Target, the ATP synthase epsilon chain from Planctomycetota: MSQFRCQIVTPSEAVLDEQVDYVSFPAWDGQVGVMSGTSPFLMNAGSGSLRIEFGNGNRLYLLDGGFARMQDNVLTLLADDIIPADQIELNQAEEELSAANAAATEAGHLEEHDRKQVEKAQDRAQAKVALARATSSRPGSI

Starting design, a 66-residue minibinder: MSFPLPFPVDEDDSEELKEIKRKLNRYAPVINERIDSEYMEDIDELIEEVMDYHEEALKEKRRRRQ

The two are predicted to dock like this:
Amino acid sequence: MSQFRCQIVTPSEAVLDEQVDYVSFPAWDGQVGVMSGTSPFLMNAGSGSLRIEFGNGNRLYLLDGGFARMQDNVLTLLADDIIPADQIELNQAEEELSAANAAATEAGHLEEHDRKQVEKAQDRAQAKVALARATSSRPGSI
Amino acid sequence: MSFPLPFPVDEDDSEELKEIKRKLNRYAPVINERIDSEYMEDIDELIEEVMDYHEEALKEKRRRRQ
């Protein structure tokens, strides 16, 4: 199994710099999977699940925006915000989603930039709910 | 690496370019503390590529509108 280097940095800290087997991250139009030998790319990261697989384990985070580059078998990720999935509480995520949906209902006449911010908040809250539900059902589910 | 963060945000920049500069400038503390570190070379290259890509995209939009 071939590994590649994965570096993850936020505005406040260096989060990861390790050899990994696989990374899945949210792009603006869907999930992107990265493995050793993946062709070079540069793209924006979206809101959603960041999954990192090591030899005998994995890590799961919420990723909310950033940039991703693959070059020379190194994946480099600028993460605007990153939250370990086990720190996301379902009740709080559902409240955040309810608030974001209410704001979106009021946003129908806002200018494009303000409307995009409301939509980003919806996307983030929806991703949090999805992650909280996924981690509640794993592991030990039959 | 030859460019320092933060990038100056110009009043004449498009709103799109202002947003990108502001976003990248948030990383200035982490990057500037580690600018001489070998593992930060890829981070600096990413930042340069993002800026280059956006500047070229804006030039192409202007040409197509003429």

The binder lays two helices against the target's strands, where hydrophobic Val9, Leu42, Phe67 and Leu78 sit alongside polar Gln7, Arg69 and Thr76. Target loops add Pro11, Ser12, Asp72 and Asp80. All structures and binding effects here come from computer prediction rather than laboratory measurement. Each mutant is built on, and compared with, the best design so far, called the reference. Replacements are always in the binder.

## Mutant 1

In helix 1, Tyr27 lies against target Val9, Thr10, Pro11 and Leu78 and hydrogen-bonds to Ala79 and Asp80. Is predicted binding gained or reduced with tyrosine 27 to phenylalanine?

Result: Gained, and this becomes the reference. The ring keeps its packing and adds target Ala79, while binder Arg26 forms a salt bridge with target Asp80. This largely nonpolar spot apparently does not need the hydroxyl.

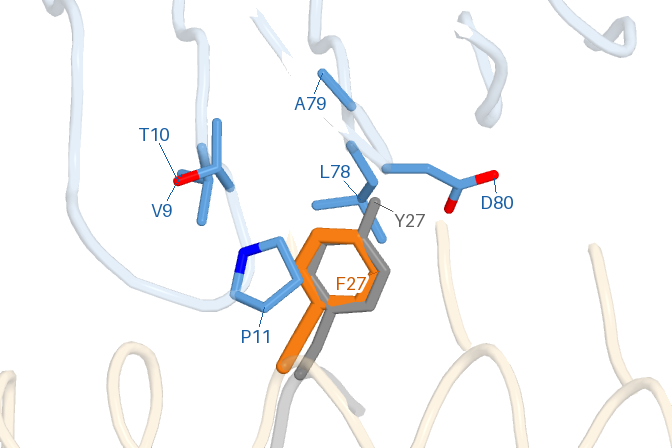
Tyrosine 27 to phenylalanine by target Val9, Leu78 and Asp80, with the old side chain gray, the new orange and target residues blue. The close-ups each come from a single predicted structure, whose polar contacts are dashed; the description keeps to bonds found in a majority of the models.

## Mutant 2

Val50, in helix 2, touches target Leu42 and Phe67. What's the computed binding verdict on valine 50 to isoleucine?

Result: Indifferent: no real change, so valine stays. Isoleucine keeps only target Phe67, which binder Leu24 stops touching. The extra carbon seems to add nothing useful.

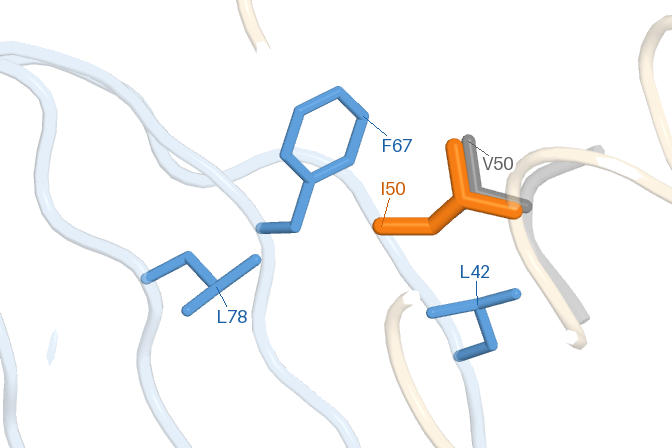
Valine 50 to isoleucine, with target Leu42, Phe67 and Leu78.

## Mutant 3

In the reference's first helix, Lys23 has no steady contact and Arg34 touches target Ala14. Do lysine 23 to arginine and arginine 34 to lysine reduce the predicted hold on the target?

Result: No, the hold becomes firmer, and both carry forward. Arg23 rests on target Phe67 and pairs with Asp80, taking over that salt bridge from binder Arg26. Lys34 hydrogen-bonds to the backbone of target Ser12. Either new contact could explain the gain.

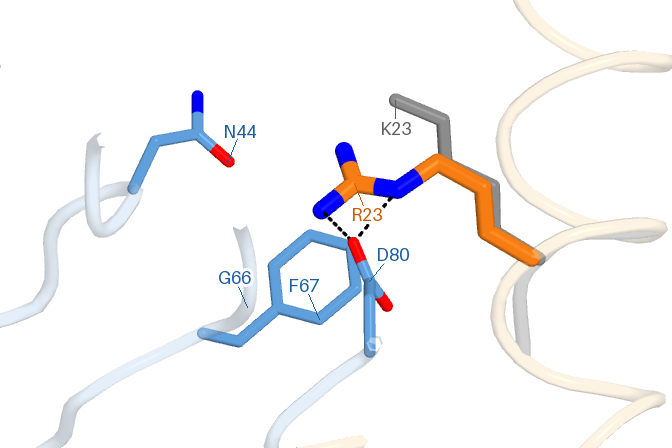
Lysine 23 to arginine, with target Asn44, Phe67 and Asp80.

## Mutant 4

In helix 2, Tyr39 touches target Asp17 and makes a backbone hydrogen bond with Gln7; Glu49 pairs with target Arg69. Is modelled binding gained or reduced with tyrosine 39 to phenylalanine and glutamate 49 to glutamine?

Result: Reduced. Phe39 only packs against target Gln7 and Asp17. Gln49 hydrogen-bonds to target Arg69, but its salt bridge is gone, as is binder Asp42's. Weaker charge pairing may contribute.

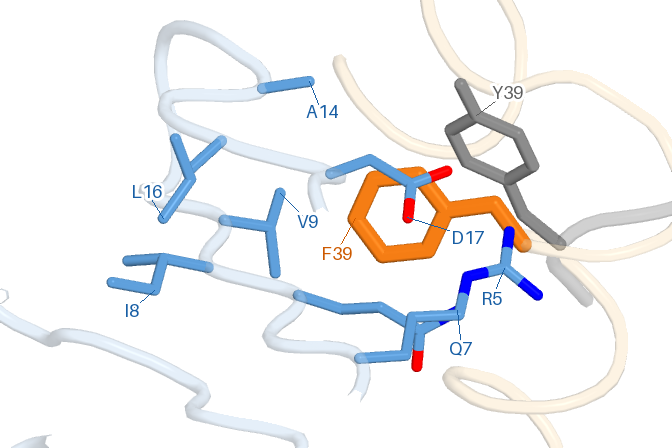
Tyrosine 39 to phenylalanine, with target Gln7, Val9 and Asp17.

## Mutant 5

Ile20, in helix 1, touches target Phe67, and Lys34 bonds to the backbone of target Ser12. What's the predicted verdict on isoleucine 20 to leucine with lysine 34 to tryptophan?

Result: Unfavorable: much weaker binding. The binder docks differently, with Leu20 lacking steady contact and Trp34 against target Trp28 and Met43. The large ring may favor another surface.

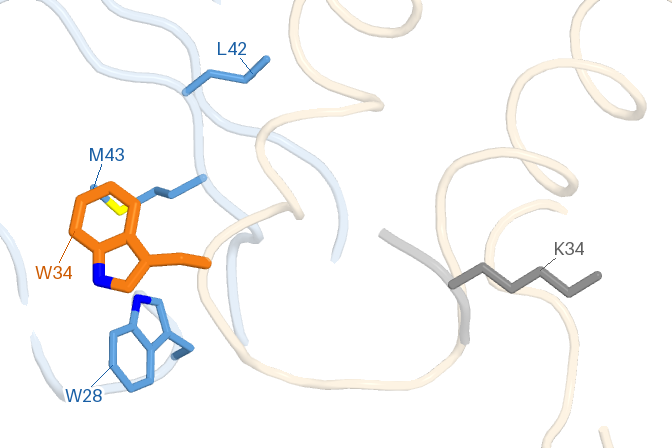
Lysine 34 to tryptophan in superimposed designs, with target Trp28, Leu42 and Met43.

## Mutant 6

Arg26 touches target Pro11 and bonds to the Asp80 backbone. Leu46, in helix 2, nestles among target Phe67, Arg69, Thr76 and Leu78. Do arginine 26 to histidine and leucine 46 to arginine loosen the modelled hold?

Result: Yes, the hold is reduced. The binder shifts, His26 keeps only target Pro11, and Arg46 moves to target Pro40 and Leu42. A positive charge probably suits leucine's greasy niche beside target Arg69 poorly.

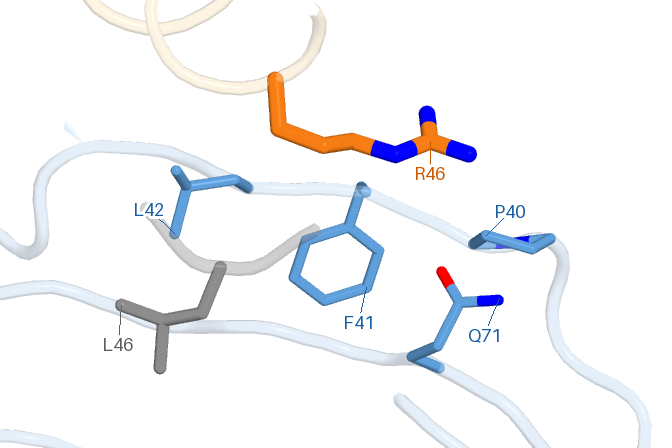
Leucine 46 to arginine in superimposed designs, with target Pro40, Leu42 and Gln71.

## Mutant 7

Phe27 covers the patch around target Val9, Pro11 and Leu78, while Tyr39 meets target Gln7 and Asp17. Is expected binding gained or reduced with phenylalanine 27 to arginine and tyrosine 39 to lysine?

Result: Greatly reduced, with no reliable placement of the binder. Putting a charge on the hydrophobic patch is a plausible cause, though the replacements are not tested separately.

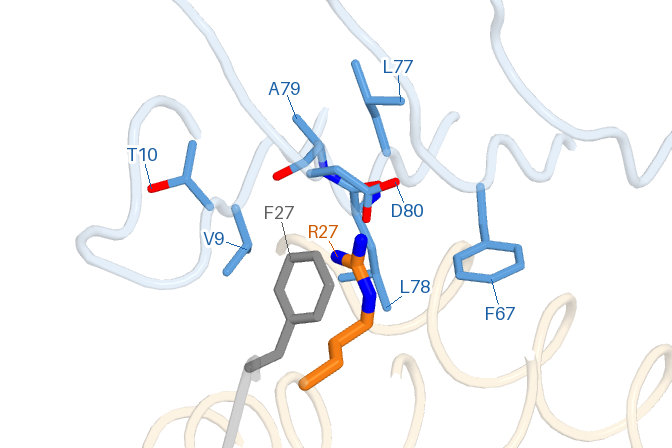
Phenylalanine 27 to arginine, overlaid on the reference with target Val9, Phe67 and Leu78.

## Mutant 8

Ile35, in the connecting loop, grazes target Val9 and Ala14. In helix 2, Asp42 pairs with target Arg69 and touches Val74, and Ile47 grazes target Leu78. What's the computed verdict on isoleucine 35 to threonine, aspartate 42 to glutamine and isoleucine 47 to alanine?

Result: Unfavorable: much weaker binding. Gln42 touches target Gln7 and hydrogen-bonds to Arg69, while Thr35 and Ala47 make no lasting contact. Trimming the isoleucines may remove support for the binder's own fold.

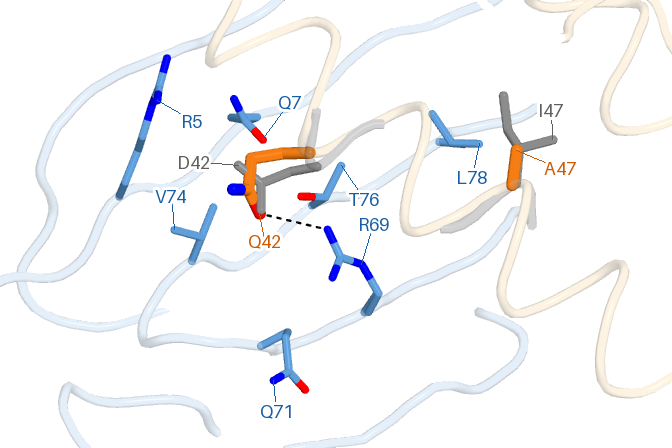
Aspartate 42 to glutamine and isoleucine 47 to alanine, with target Gln7, Arg69 and Leu78.

## Mutant 9

Asp42 and Leu46, a helical turn apart, both meet target Arg69. Do aspartate 42 to proline and leucine 46 to phenylalanine reduce the predicted hold?

Result: Yes, sharply. Phe46 keeps leucine's partners and adds target Leu42 and Ala68, but Pro42 touches only target Gln7. Proline may disturb the helix, or the ring may crowd its niche; broader contact does not guarantee a better design.

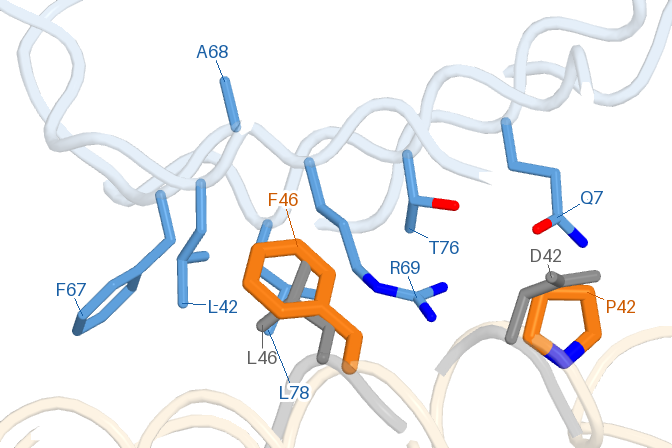
Leucine 46 to phenylalanine and aspartate 42 to proline, with target Gln7, Phe67 and Arg69.

## Mutant 10

Binder Arg23, Lys34 and Glu45 make polar links to target Asp80, Ser12 and Arg69, respectively. Is predicted binding gained or reduced with arginine 23 to tyrosine, lysine 34 to glutamate and glutamate 45 to proline?

Result: Greatly reduced. Tyr23 still touches target Phe67 but only hydrogen-bonds to Asp80. Glu34 skims the target around Ser12, and Pro45 loses contact. Lost salt bridges and a proline inside helix 2 are both suspects.

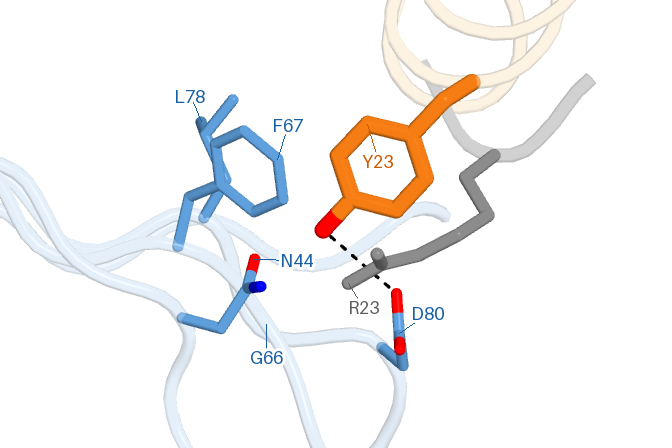
Arginine 23 to tyrosine, with target Asn44, Phe67 and Asp80.

## Mutant 11

In helix 1, Leu24 rests on target Phe67, and Arg26 meets target Pro11 and Asp80. What's the modelled verdict on leucine 24 to tyrosine with arginine 26 to glutamate?

Result: Unfavorable: much weaker binding, and no dependable pose. Tyrosine may be too bulky here, and glutamate may be repelled by target Asp80.

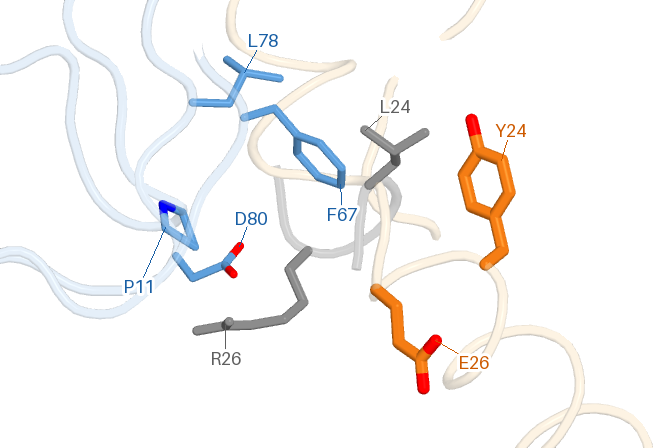
Leucine 24 to tyrosine and arginine 26 to glutamate, overlaid on the reference with target Pro11, Phe67 and Asp80.

## Mutant 12

Tyr39 sits by target Gln7 and Asp17, and Glu49 pairs with target Arg69. Do tyrosine 39 to arginine and glutamate 49 to asparagine weaken the expected hold?

Result: Yes, severely, and the binder's position becomes uncertain. As in mutant 4, position 49 loses its charge, which hints that it matters, but position 39 changes both times too.

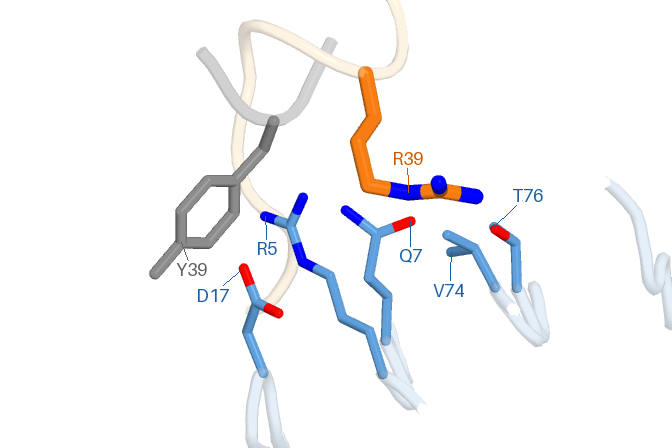
Tyrosine 39 to arginine, overlaid on the reference with target Arg5, Gln7 and Asp17.

## Mutant 13

Along helix 2, Tyr39 meets target Gln7 and Asp17, Ile47 brushes target Leu78, and Val50 touches target Leu42 and Phe67. Is computed binding gained or reduced with tyrosine 39 to phenylalanine, isoleucine 47 to glutamine and valine 50 to isoleucine?

Result: Reduced. The binder shifts, taking Phe39 to target Arg69, Thr76 and Leu78 and breaking binder Glu45's salt bridge. Gln47 has no steady partner, and Ile50 keeps valine's. Since Ile50 alone is neutral, the other replacements are likelier causes.

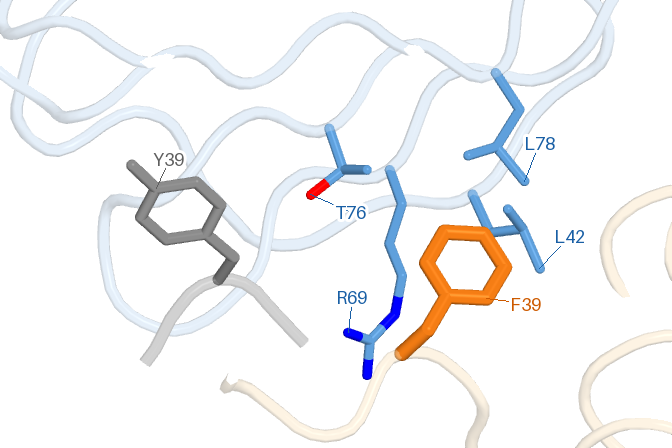
Tyrosine 39 to phenylalanine in superimposed designs, with target Arg69, Thr76 and Leu78.

## Mutant 14

Arg23 spans target Phe67 and Asp80, while Ile43, in helix 2, lightly touches target Val9 and Thr76. What's the predicted verdict on arginine 23 to lysine with isoleucine 43 to leucine?

Result: Unfavorable: much weaker binding. Lys23 keeps arginine's partners and Leu43 packs against target Val9 and Leu78, so these contacts do not explain the drop. Nearby, binder Tyr39 loses its bond to target Gln7 and binder Asp42 its salt bridge, suggesting a subtly reseated helix.

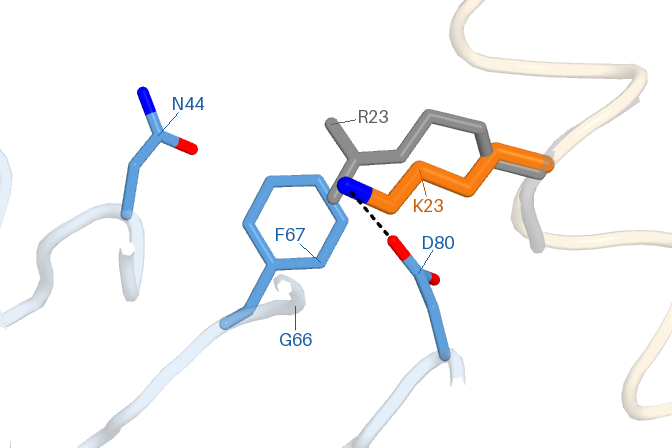
Arginine 23 to lysine, with target Asn44, Phe67 and Asp80.

## Mutant 15

Tyr39 contacts target Gln7 and Asp17, and Asp42 contacts target Arg69 and Val74. Do tyrosine 39 to lysine and aspartate 42 to arginine reduce the modelled hold?

Result: No, the hold becomes firmer, giving a new reference. Lys39 retains the backbone bond with target Gln7. Arg42 keeps target Val74 and reaches Asp72 for a salt bridge, which may offset its nearness to the positive target Arg5 and Arg69. Lysine's presence here also points toward Arg27 as the trouble in mutant 7.

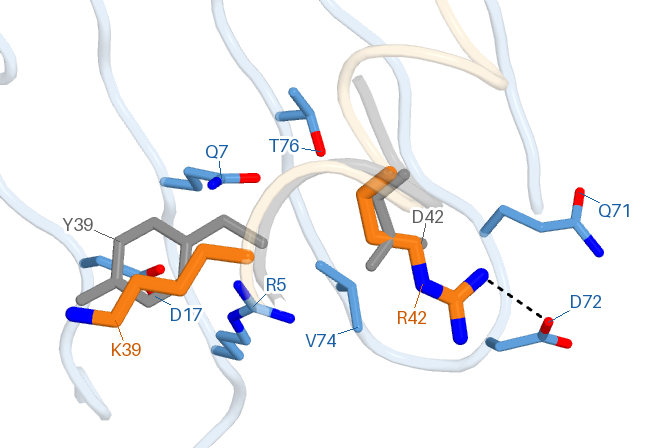
Aspartate 42 to arginine and tyrosine 39 to lysine, with target Arg5, Gln7 and Asp72.

## Mutant 16

Ile43 now lies against target Gln7. Is predicted binding gained or reduced with isoleucine 43 to glutamate?

Result: Greatly reduced. Glu43 finds no stable partner, the binder shifts, and its Lys39 lets go of target Gln7. This lone replacement suggests that a nonpolar side chain here helps seat helix 2.

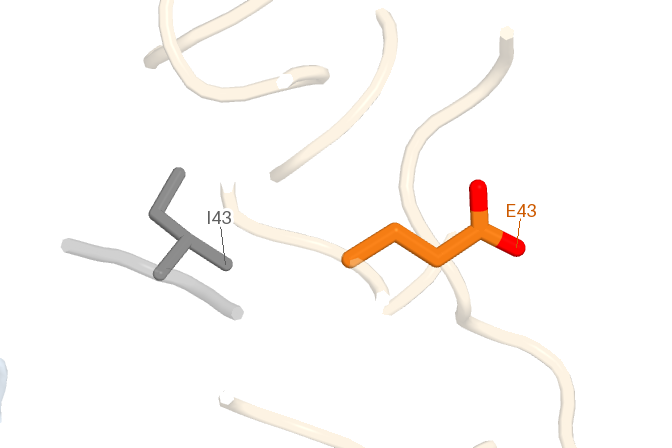
Isoleucine 43 to glutamate in superimposed designs, with no target residue near enough to draw.

## Mutant 17

Ile20 and Ile31 in helix 1, and Tyr53 in helix 2, lack steady target contacts in this reference. What's the computed verdict on isoleucine 20 to threonine, isoleucine 31 to leucine and tyrosine 53 to alanine?

Result: Favorable: stronger binding, and all three are kept. Thr20 touches target Phe67, Leu31 grazes target Val9, and Ala53 stays clear. These modest contacts leave the gain largely unexplained.

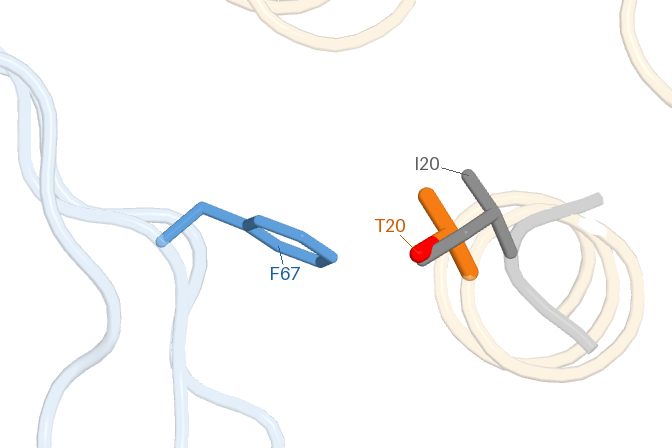
Isoleucine 20 to threonine, with target Phe67.

## Mutant 18

In helix 2, Glu38 has no regular target partner, and Val50 rests on target Leu42 and Phe67. Do glutamate 38 to glycine and valine 50 to serine reduce the predicted hold?

Result: Yes, greatly. Gly38 makes no steady contact, Ser50 keeps only target Leu42, and binder Lys39 loses its bond to target Gln7. Glycine may loosen the helix, and serine probably covers the hydrophobic surface poorly.

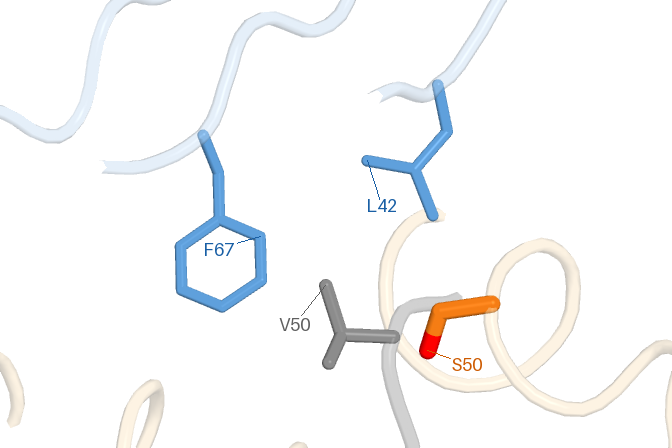
Valine 50 to serine, with target Leu42 and Phe67.

## What the target wants

Mutant 17 is the best design overall, combining the replacements of mutants 1, 3, 15 and 17. Its predicted binding is far better than the starting design's, and its interface is modelled with confidence.

Final sequence: MSFPLPFPVDEDDSEELKETKRRLNRFAPVLNEKIDSEKMERIDELIEEVMDAHEEALKEKRRRRQ

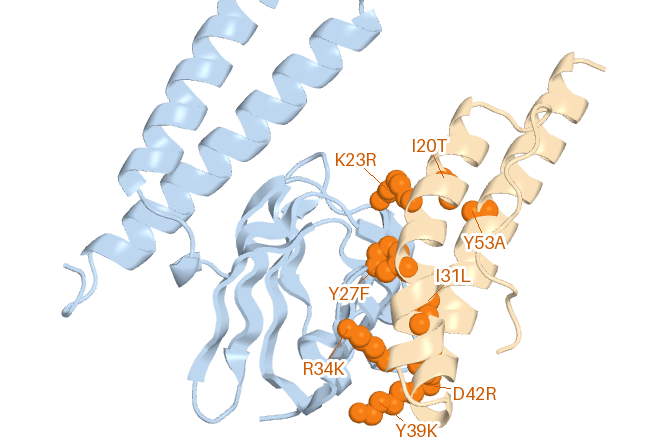
The final complex, with the target pale blue, the binder pale orange and side chains changed from the start as orange spheres.

The predictions favor a hydrophobic center. Binder Phe27, preferred over tyrosine, joins Val30 over target Val9 and Pro11. Binder Leu24, Leu46 and Val50 gather around target Phe67, and isoleucine at 50 brings no advantage. Binder position 43 does well as isoleucine and badly as glutamate.

Around that center, they favor matched polar partners: binder Arg23 and Arg26 at target Asp80, Lys34 at the target's Ser12 backbone, Arg42 at target Asp72, and Glu45 and Glu49 at target Arg69. Binder Lys39 preserves the backbone link to target Gln7.

They disfavor charged or small polar residues in the hydrophobic center, bulky rings at binder positions 24, 34 and 46, loss of the acids at 45 and 49, and proline or glycine in helix 2. Most of these warnings come from combined replacements, so each position's share remains an inference.